Tuning an antibody Fv against a DUF2283 protein

The target is a DUF2283 domain-containing protein from an Actinomycetota bacterium: MRKTFDPDASAIYVYVDENADVTRSVSFCDSISIDFASDSHPVGIEVLAVDEAGVPLDMTQIHHALAKHPFPAGAAELIAQPCAPVANL

The starting Fv is: VH: EVKLEESGGGLVQPGGSMKLSCVASGFSLKKALVNWVRQSPEKGLDWVAEIMTKGSNYVTHYAESVKGRFTISRDDSKNSVYLQMNNLRPEDTGIYYCTPLYNNHWYWGQGTLVTVSA VL: DVVMTQTPLSLPVSLGDQASISCRSSQSLVRHGGRTFLHWFLQKPGQSPKLLIYKVSNRASGVPERFSGSGSGTDFTLKISRVEAEDLGVYFCSQSSYETLTFGGGTKLEIK

Structure prediction before any mutation:
Amino acid sequence: MRKTFDPDASAIYVYVDENADVTRSVSFCDSISIDFASDSHPVGIEVLAVDEAGVPLDMTQIHHALAKHPFPAGAAELIAQPCAPVANL
Amino acid sequence: EVKLEESGGGLVQPGGSMKLSCVASGFSLKKALVNWVRQSPEKGLDWVAEIMTKGSNYVTHYAESVKGRFTISRDDSKNSVYLQMNNLRPEDTGIYYCTPLYNNHWYWGQGTLVTVSA
Amino acid sequence: DVVMTQTPLSLPVSLGDQASISCRSSQSLVRHGGRTFLHWFLQKPGQSPKLLIYKVSNRASGVPERFSGSGSGTDFTLKISRVEAEDLGVYFCSQSSYETLTFGGGTKLEIK
């Protein structure tokens, strides 16, 4: 799994399966969307409500999303992990 | 060759119940998320419900107009998807299509006609 | 819900003409990575819809090269470079970028 942070969008994205083609994207709530492969396994999750370090402001809905869909172990820890600021962006 | 066969439609009075079935052949439904979409002259194409695969814990989604009245389900061992419709209303009248999505391809069955009329 | 608006509602053509159909969404259909889940379907008389174009511009298997899709964000176009008789019917755009799937009202392609 790999985390990216877009400070301009105040969004993070966690890649679960970077080689899968995304065939369906569903909003779990206003700040969380999940991308799915052709067999509906989760391949990524986008979180919009994050701070300046790419840390989500509230993990409650993220835990609900991770409980509802079969994400790999360690997904919650990676989502909560602070990101280094992208220099000169 | 991929074949989808919807069945179970017919005439029903308002407030009644009906169960639609969709059976696939030449294609494994367990690999696909499946939608029900209905078509009527008044509303055109109108999405009804979605059921995802085992890969997403069989999560379901419903159109607001049918939430609480309709239940989508699947039986992967029978290569089938179902739509249980309760408390039917005249505005539920239409042709109901089973529409699997797999590898960016939206398949459509022939449809089954549901008529809700007094 | 995302409203999908198609224009025109009816498109009379002569065989061999170019045809162009517009689809507009009430919200951006762009998801992560620029992915845009905008699709086109053709329903011939007496038949169920069939996929023509998926994800804006990708032709489904067996769809002739005279069909092309384009657009971004909220504005999308389906073009037919040379209309043939087998192309007649009702064209629908659809989006699956959101939980609620929505469809355009349709464009009837018919002979003048």

HC and LC mark the binder's heavy and light chains, each numbered sequentially, and residues without a prefix belong to the target. Every structure and binding outcome here is computed rather than measured.

The site includes a strand running through Thr23, Arg24, Ser25, Val26 and Ser27. The light chain lies along it and also reaches Asp21, Val22, Tyr13 and Tyr15. The heavy chain meets Arg24 and Phe36, along with the loops at Ser38 to Ser40 and Lys68 to Pro70.

1. What would you expect LC Phe37→Val with LC Glu99→Val to do to binding? They are predicted to weaken it greatly. In CDR-L1, the phenylalanine rests against Val22, Thr23 and Ser25, while the CDR-L3 glutamate touches Val26 and hydrogen-bonds to Arg24 through its backbone. The variant cannot be placed reliably on the target. Valine may be too small to replace the ring, though either substitution could be responsible.

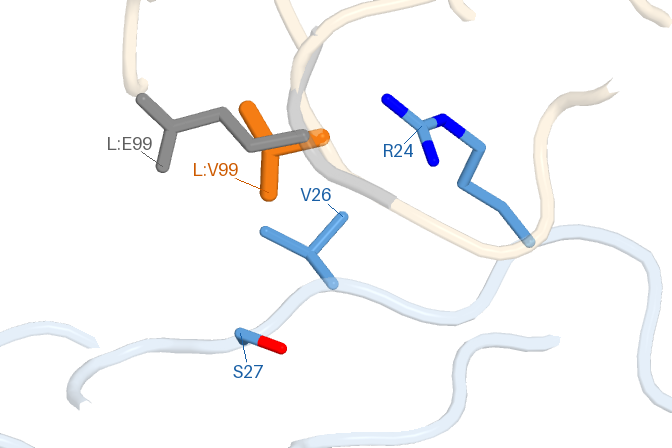
LC Glu99→Val is laid onto the earlier pose near Arg24, Val26 and Ser27, with the old side chain gray, the new one orange and target residues blue. These views use one predicted model apiece and draw its polar contacts as dashes; the discussion ignores those that don't recur across predictions.

2. After HC Glu50→Asp and HC Tyr102→Arg, does binding go down? Yes, predicted binding goes down. The CDR-H2 glutamate forms a salt bridge with Arg24, and the CDR-H3 tyrosine leans on Ser38. With no trustworthy pose for the variant, we can only infer that the shorter acid reaches Arg24 poorly, or that arginine is a poor substitute for the ring.

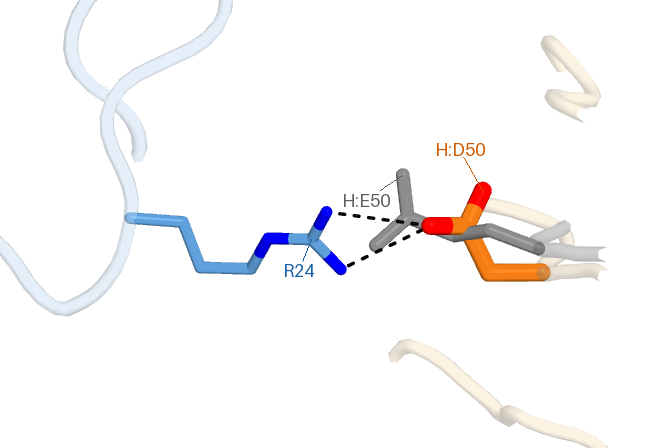
HC Glu50→Asp is shown with Arg24.

3. Does HC Glu50→Ile with LC Tyr98→Arg improve affinity? No, predicted affinity drops sharply. Both original residues engage Arg24, the CDR-L3 tyrosine through its backbone. The new contacts are uncertain, but removing an acid and adding a positive charge near a target arginine is plausibly unfavorable.

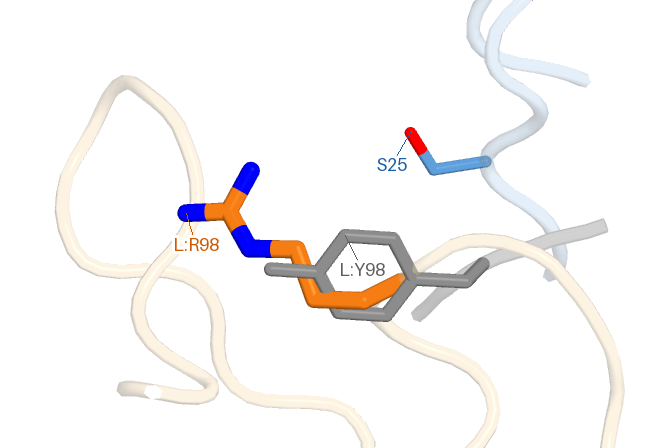
LC Tyr98→Arg is laid onto the earlier pose near Ser25.

4. Up, down or flat: where does HC Thr53→Ser take binding? Up, in the prediction, and this becomes the running best. Threonine in this CDR-H2 position sits against Asp39 and Ser40 and hydrogen-bonds to the Asp39 backbone. Serine keeps that bond and adds backbone and side-chain bonds to Ser40, while HC Lys31, HC Ser56 and HC Asn103 gain contacts with the same loop. Shedding a methyl group probably lets the polar surfaces settle closer.

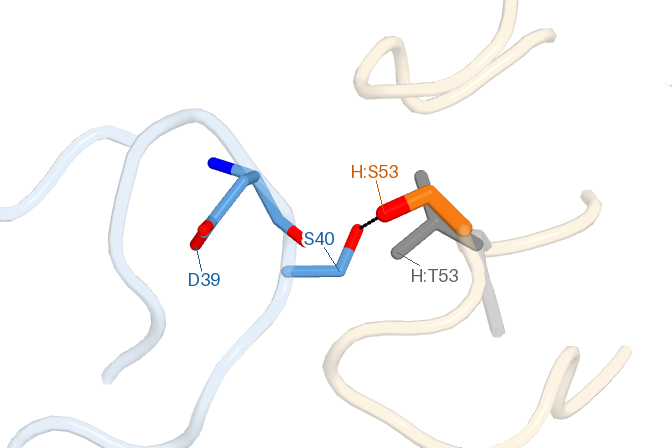
HC Thr53→Ser is shown with Asp39 and Ser40.

5. True or false: with HC Met52→Phe and LC Leu101→Ile, the Fv binds less well than the running best? False; it is predicted to bind better, and both substitutions carry forward. The CDR-H2 methionine touches Phe36, whereas the ring covers Ser40 as well. In CDR-L3, isoleucine nestles against Arg24, which leucine only grazes, and elsewhere LC Arg35 gains a salt bridge to Asp35. Fuller packing is a likely reason, but the step does not separate the two substitutions.

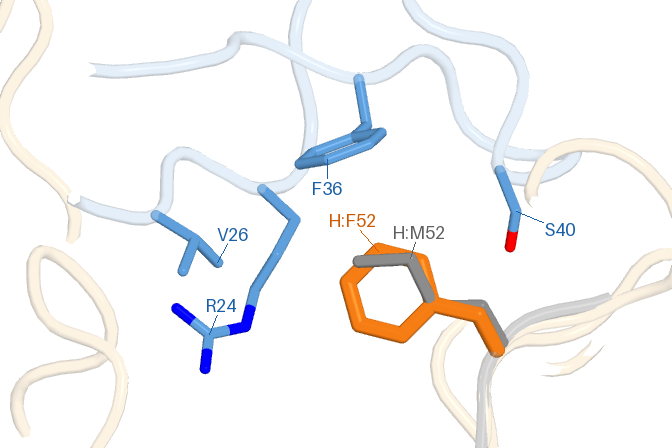
HC Met52→Phe is shown among Arg24, Val26, Phe36 and Ser40.

6. How do HC Phe52→Leu, LC Arg35→Ser and LC Ser96→Lys affect recognition of the target? Predicted recognition suffers badly. The step removes the ring lying on Phe36 and Ser40, and the CDR-L1 arginine that meets Val22 and Asp35. It also puts a positive charge at a CDR-L3 position whose backbone bonds to Arg24. Any of these could hurt, and no dependable pose emerges to tell them apart.

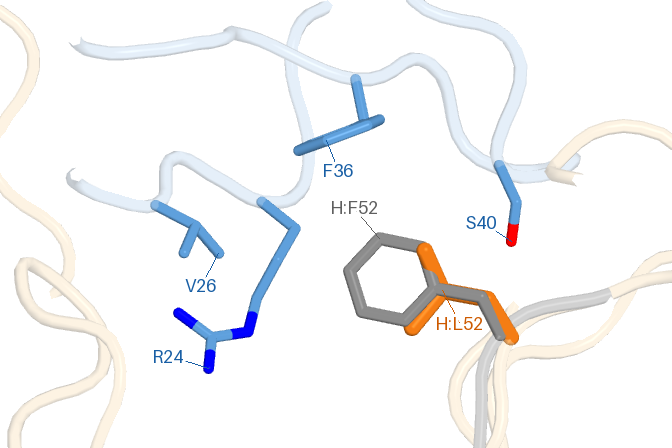
HC Phe52→Leu is laid onto the earlier pose among Arg24, Val26, Phe36 and Ser40.

7. What, if anything, should LC Ser97→Val with LC Tyr98→Gln do to binding? They are predicted to strengthen it, and both join the running best. Serine only skims Arg24 and Ser25, but the valine backbone hydrogen-bonds to Ser27, including its main chain. Glutamine keeps the tyrosine's backbone bond to Arg24. LC Glu99 trades its own bond to Arg24 for a salt bridge with Lys68, and HC Leu101 comes against Arg24. The pair seems to reseat CDR-L3 along the strand.

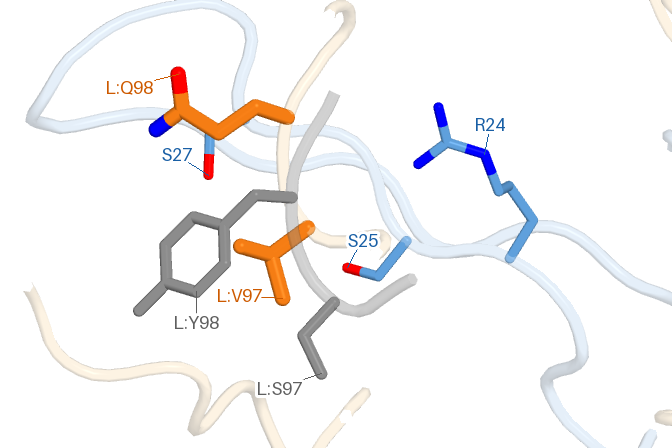
LC Ser97→Val and LC Tyr98→Gln are shown with Arg24, Ser25 and Ser27.

8. Does binding fall after LC Phe37→Leu? Yes, it falls steeply in the prediction. The ring now lies across Val22, Arg24 and Ser25. Leucine keeps the last two but touches Thr23 in place of Val22. Contacts shift elsewhere too: LC Arg31 swaps Ser27 for Ser33, and HC Leu101 leaves Arg24. Hydrophobicity alone appears insufficient here, perhaps because a broad, flat ring sets how the strand sits.

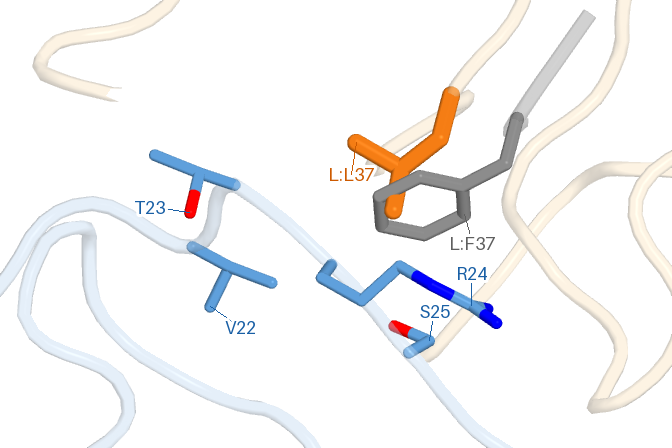
LC Phe37→Leu is shown with Val22, Thr23, Arg24 and Ser25.

9. Could LC Phe37→Asp improve affinity? No, modelled affinity drops a long way. Of the ring's contacts with Val22, Arg24 and Ser25, aspartate retains only a faint touch on Ser25, and both HC Asn104 and LC Lys55 lose their bonds to Asp21. A small charged group probably cannot cover this surface, which agrees with the leucine result in pointing to the ring's size and shape.

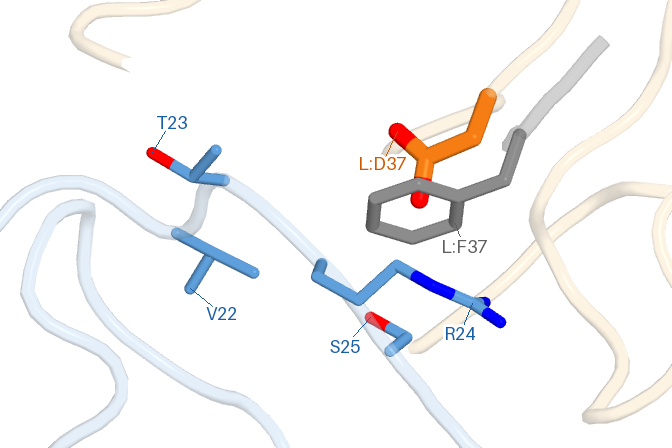
LC Phe37→Asp is shown with Val22, Thr23, Arg24 and Ser25.

10. Is binding up, down or flat with HC Tyr102→Asn and HC Asn104→Val? Far down, as computed. The tyrosine rests on Ser38 and the original asparagine hydrogen-bonds to Asp21, but neither replacement holds a lasting contact. Between them, HC Asn103 loses its bonds to Ser38. A smaller side chain at one position and a nonpolar one at the other seem to loosen CDR-H3 as a whole.

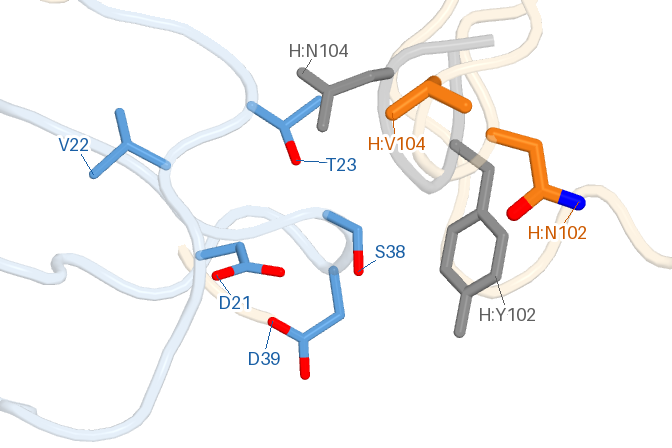
HC Tyr102→Asn and HC Asn104→Val are shown near Asp21, Thr23, Ser38 and Asp39.

11. True or false: HC Ala32→Ile with LC Arg31→Leu binds less well than the running best? True, it is predicted to bind much less well. The CDR-H1 alanine has no stable contact, and isoleucine merely brushes Ser38. The CDR-L1 arginine hydrogen-bonds to Ser27, whereas leucine hardly reaches Ser25 or Ser27, and neighboring LC His32 stops resting on Tyr15. These serines likely prefer a polar partner, although the added heavy-chain bulk may also matter.

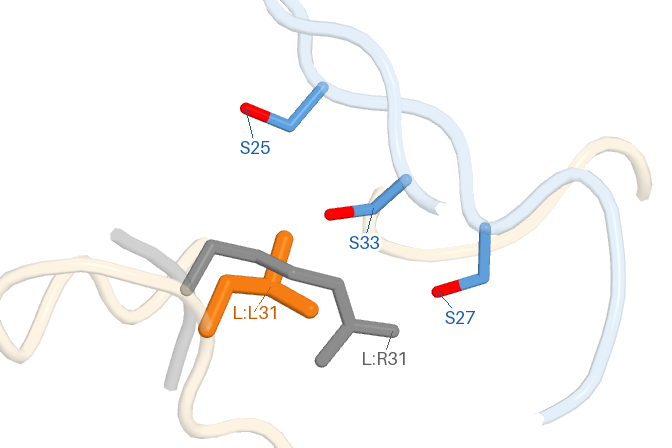
LC Arg31→Leu is shown with Ser25, Ser27 and Ser33.

12. What happens to recognition with HC Leu33→Gly, LC Val56→Ala and LC Val97→Thr? Predicted recognition improves, and all three carry forward. Glycine gives up the leucine's contact with Arg24 and just skirts Ser38 and Ser40. Threonine preserves the backbone bonds to Ser27, and the CDR-L2 position has no consistent contact before or after. HC Lys31 and HC Ser56 gain backbone bonds to the Ser38 to Ser40 loop, although HC Ser53 loses a bond there and HC Tyr102 lifts off it. Glycine may let CDR-H1 approach more closely, but its share of the gain is unknown.

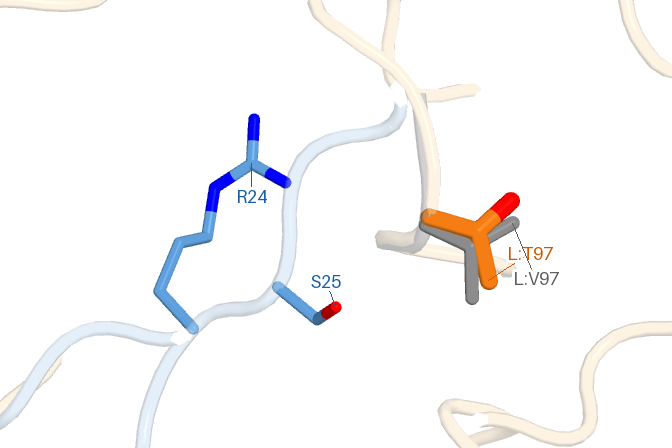
LC Val97→Thr is shown near Arg24 and Ser25.

13. What would you expect from HC Asn104→Lys with LC Ser96→Tyr? The prediction is weaker binding. Lysine turns the hydrogen bond to Asp21 into a salt bridge and touches Thr23, while tyrosine keeps the backbone bond to Arg24 and also lies against it. These local gains do not explain the result. The cost may lie elsewhere, as HC Lys31 and HC Gly55 lose their backbone bonds to the Ser38 to Ser40 loop.

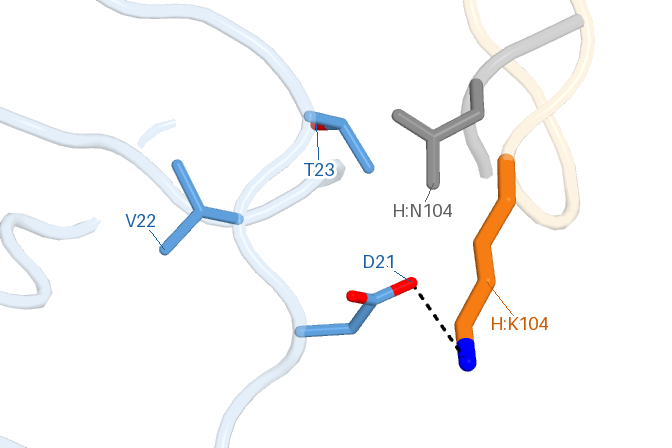
HC Asn104→Lys is shown with Asp21, Val22 and Thr23.

14. After HC Phe52→Ile and LC His32→Ser, does binding decline? Yes, modelled binding declines severely. The phenylalanine spans Arg24, Phe36 and Ser40, and the CDR-L1 histidine sits against Tyr13 and Tyr15, hydrogen-bonding to the latter. The variant's placement is unresolved, but smaller side chains probably cannot fill the space of these two rings.

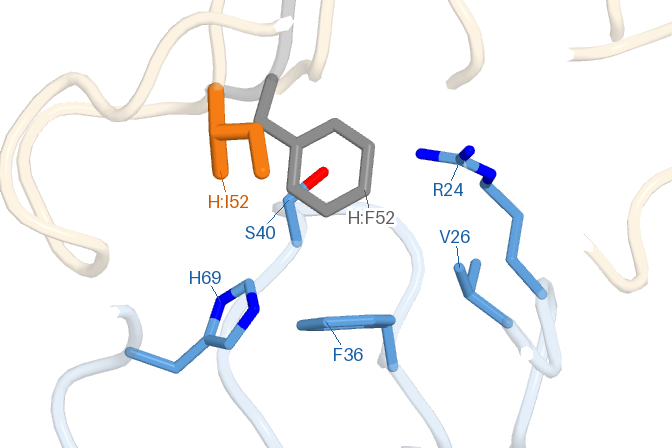
HC Phe52→Ile is shown among Arg24, Val26, Phe36, Ser40 and His69.

15. Do HC Gly33→Glu, HC Ser53→Asn and LC Gln98→Asn improve affinity? No, predicted affinity drops. Glutamate adds a salt bridge to Arg24 where glycine makes little contact. The heavy-chain asparagine keeps the contacts with Asp39 and Ser40, and the light-chain one keeps the bond to Arg24. However, HC Lys31 loses its main-chain bond to Asp39 and LC His32 no longer rests on Tyr15, suggesting that the new charge pair does not make up for a poorer overall fit.

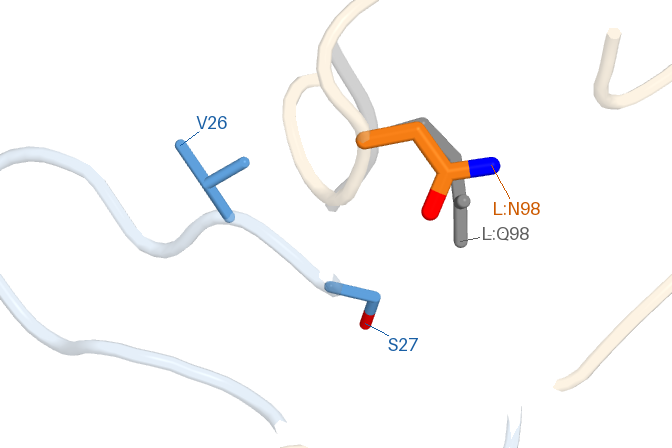
LC Gln98→Asn is shown near Val26 and Ser27.

The overall best design comes from step 12 and is predicted to bind far better than the start: VH: EVKLEESGGGLVQPGGSMKLSCVASGFSLKKAGVNWVRQSPEKGLDWVAEIFSKGSNYVTHYAESVKGRFTISRDDSKNSVYLQMNNLRPEDTGIYYCTPLYNNHWYWGQGTLVTVSA VL: DVVMTQTPLSLPVSLGDQASISCRSSQSLVRHGGRTFLHWFLQKPGQSPKLLIYKASNRASGVPERFSGSGSGTDFTLKISRVEAEDLGVYFCSQSTQETITFGGGTKLEIK

It carries HC Leu33→Gly, HC Met52→Phe, HC Thr53→Ser, LC Val56→Ala, LC Ser97→Thr, LC Tyr98→Gln and LC Leu101→Ile.

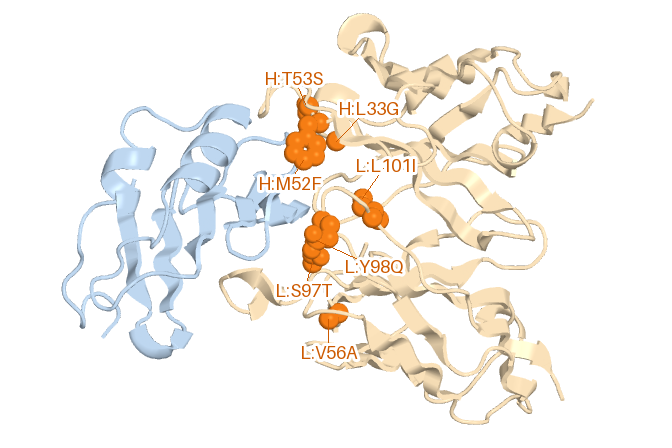
The final complex shows the target in pale blue, the binder in pale orange and the side chains that differ from the start as orange spheres.

Along the target strand, the predictions favor an aromatic ring at LC Phe37, where both leucine and aspartate cost a great deal on their own. They also favor surrounding Arg24 with an acid at HC Glu50, a ring at HC Phe52 and aliphatic side chains at HC Leu101 and LC Ile101, while the CDR-L3 backbone bonds to Arg24 and Ser27. Polar partners complete the site: LC Arg31 for Ser27, LC His32 for Tyr15, LC Glu99 for Lys68, and HC Asn104 and LC Lys55 for Asp21. Apart from LC Phe37, these preferences rest on combined substitutions or on contacts alone.

At the Ser38 to Ser40 loop, the predictions favor small residues that leave room for backbone hydrogen bonds, namely HC Ser53 and, less certainly, HC Gly33. They argue against shrinking the interface rings, replacing hydrogen-bonding side chains with hydrophobic ones, and adding a bulky salt-bridge partner at the expense of the backbone bonds to that loop.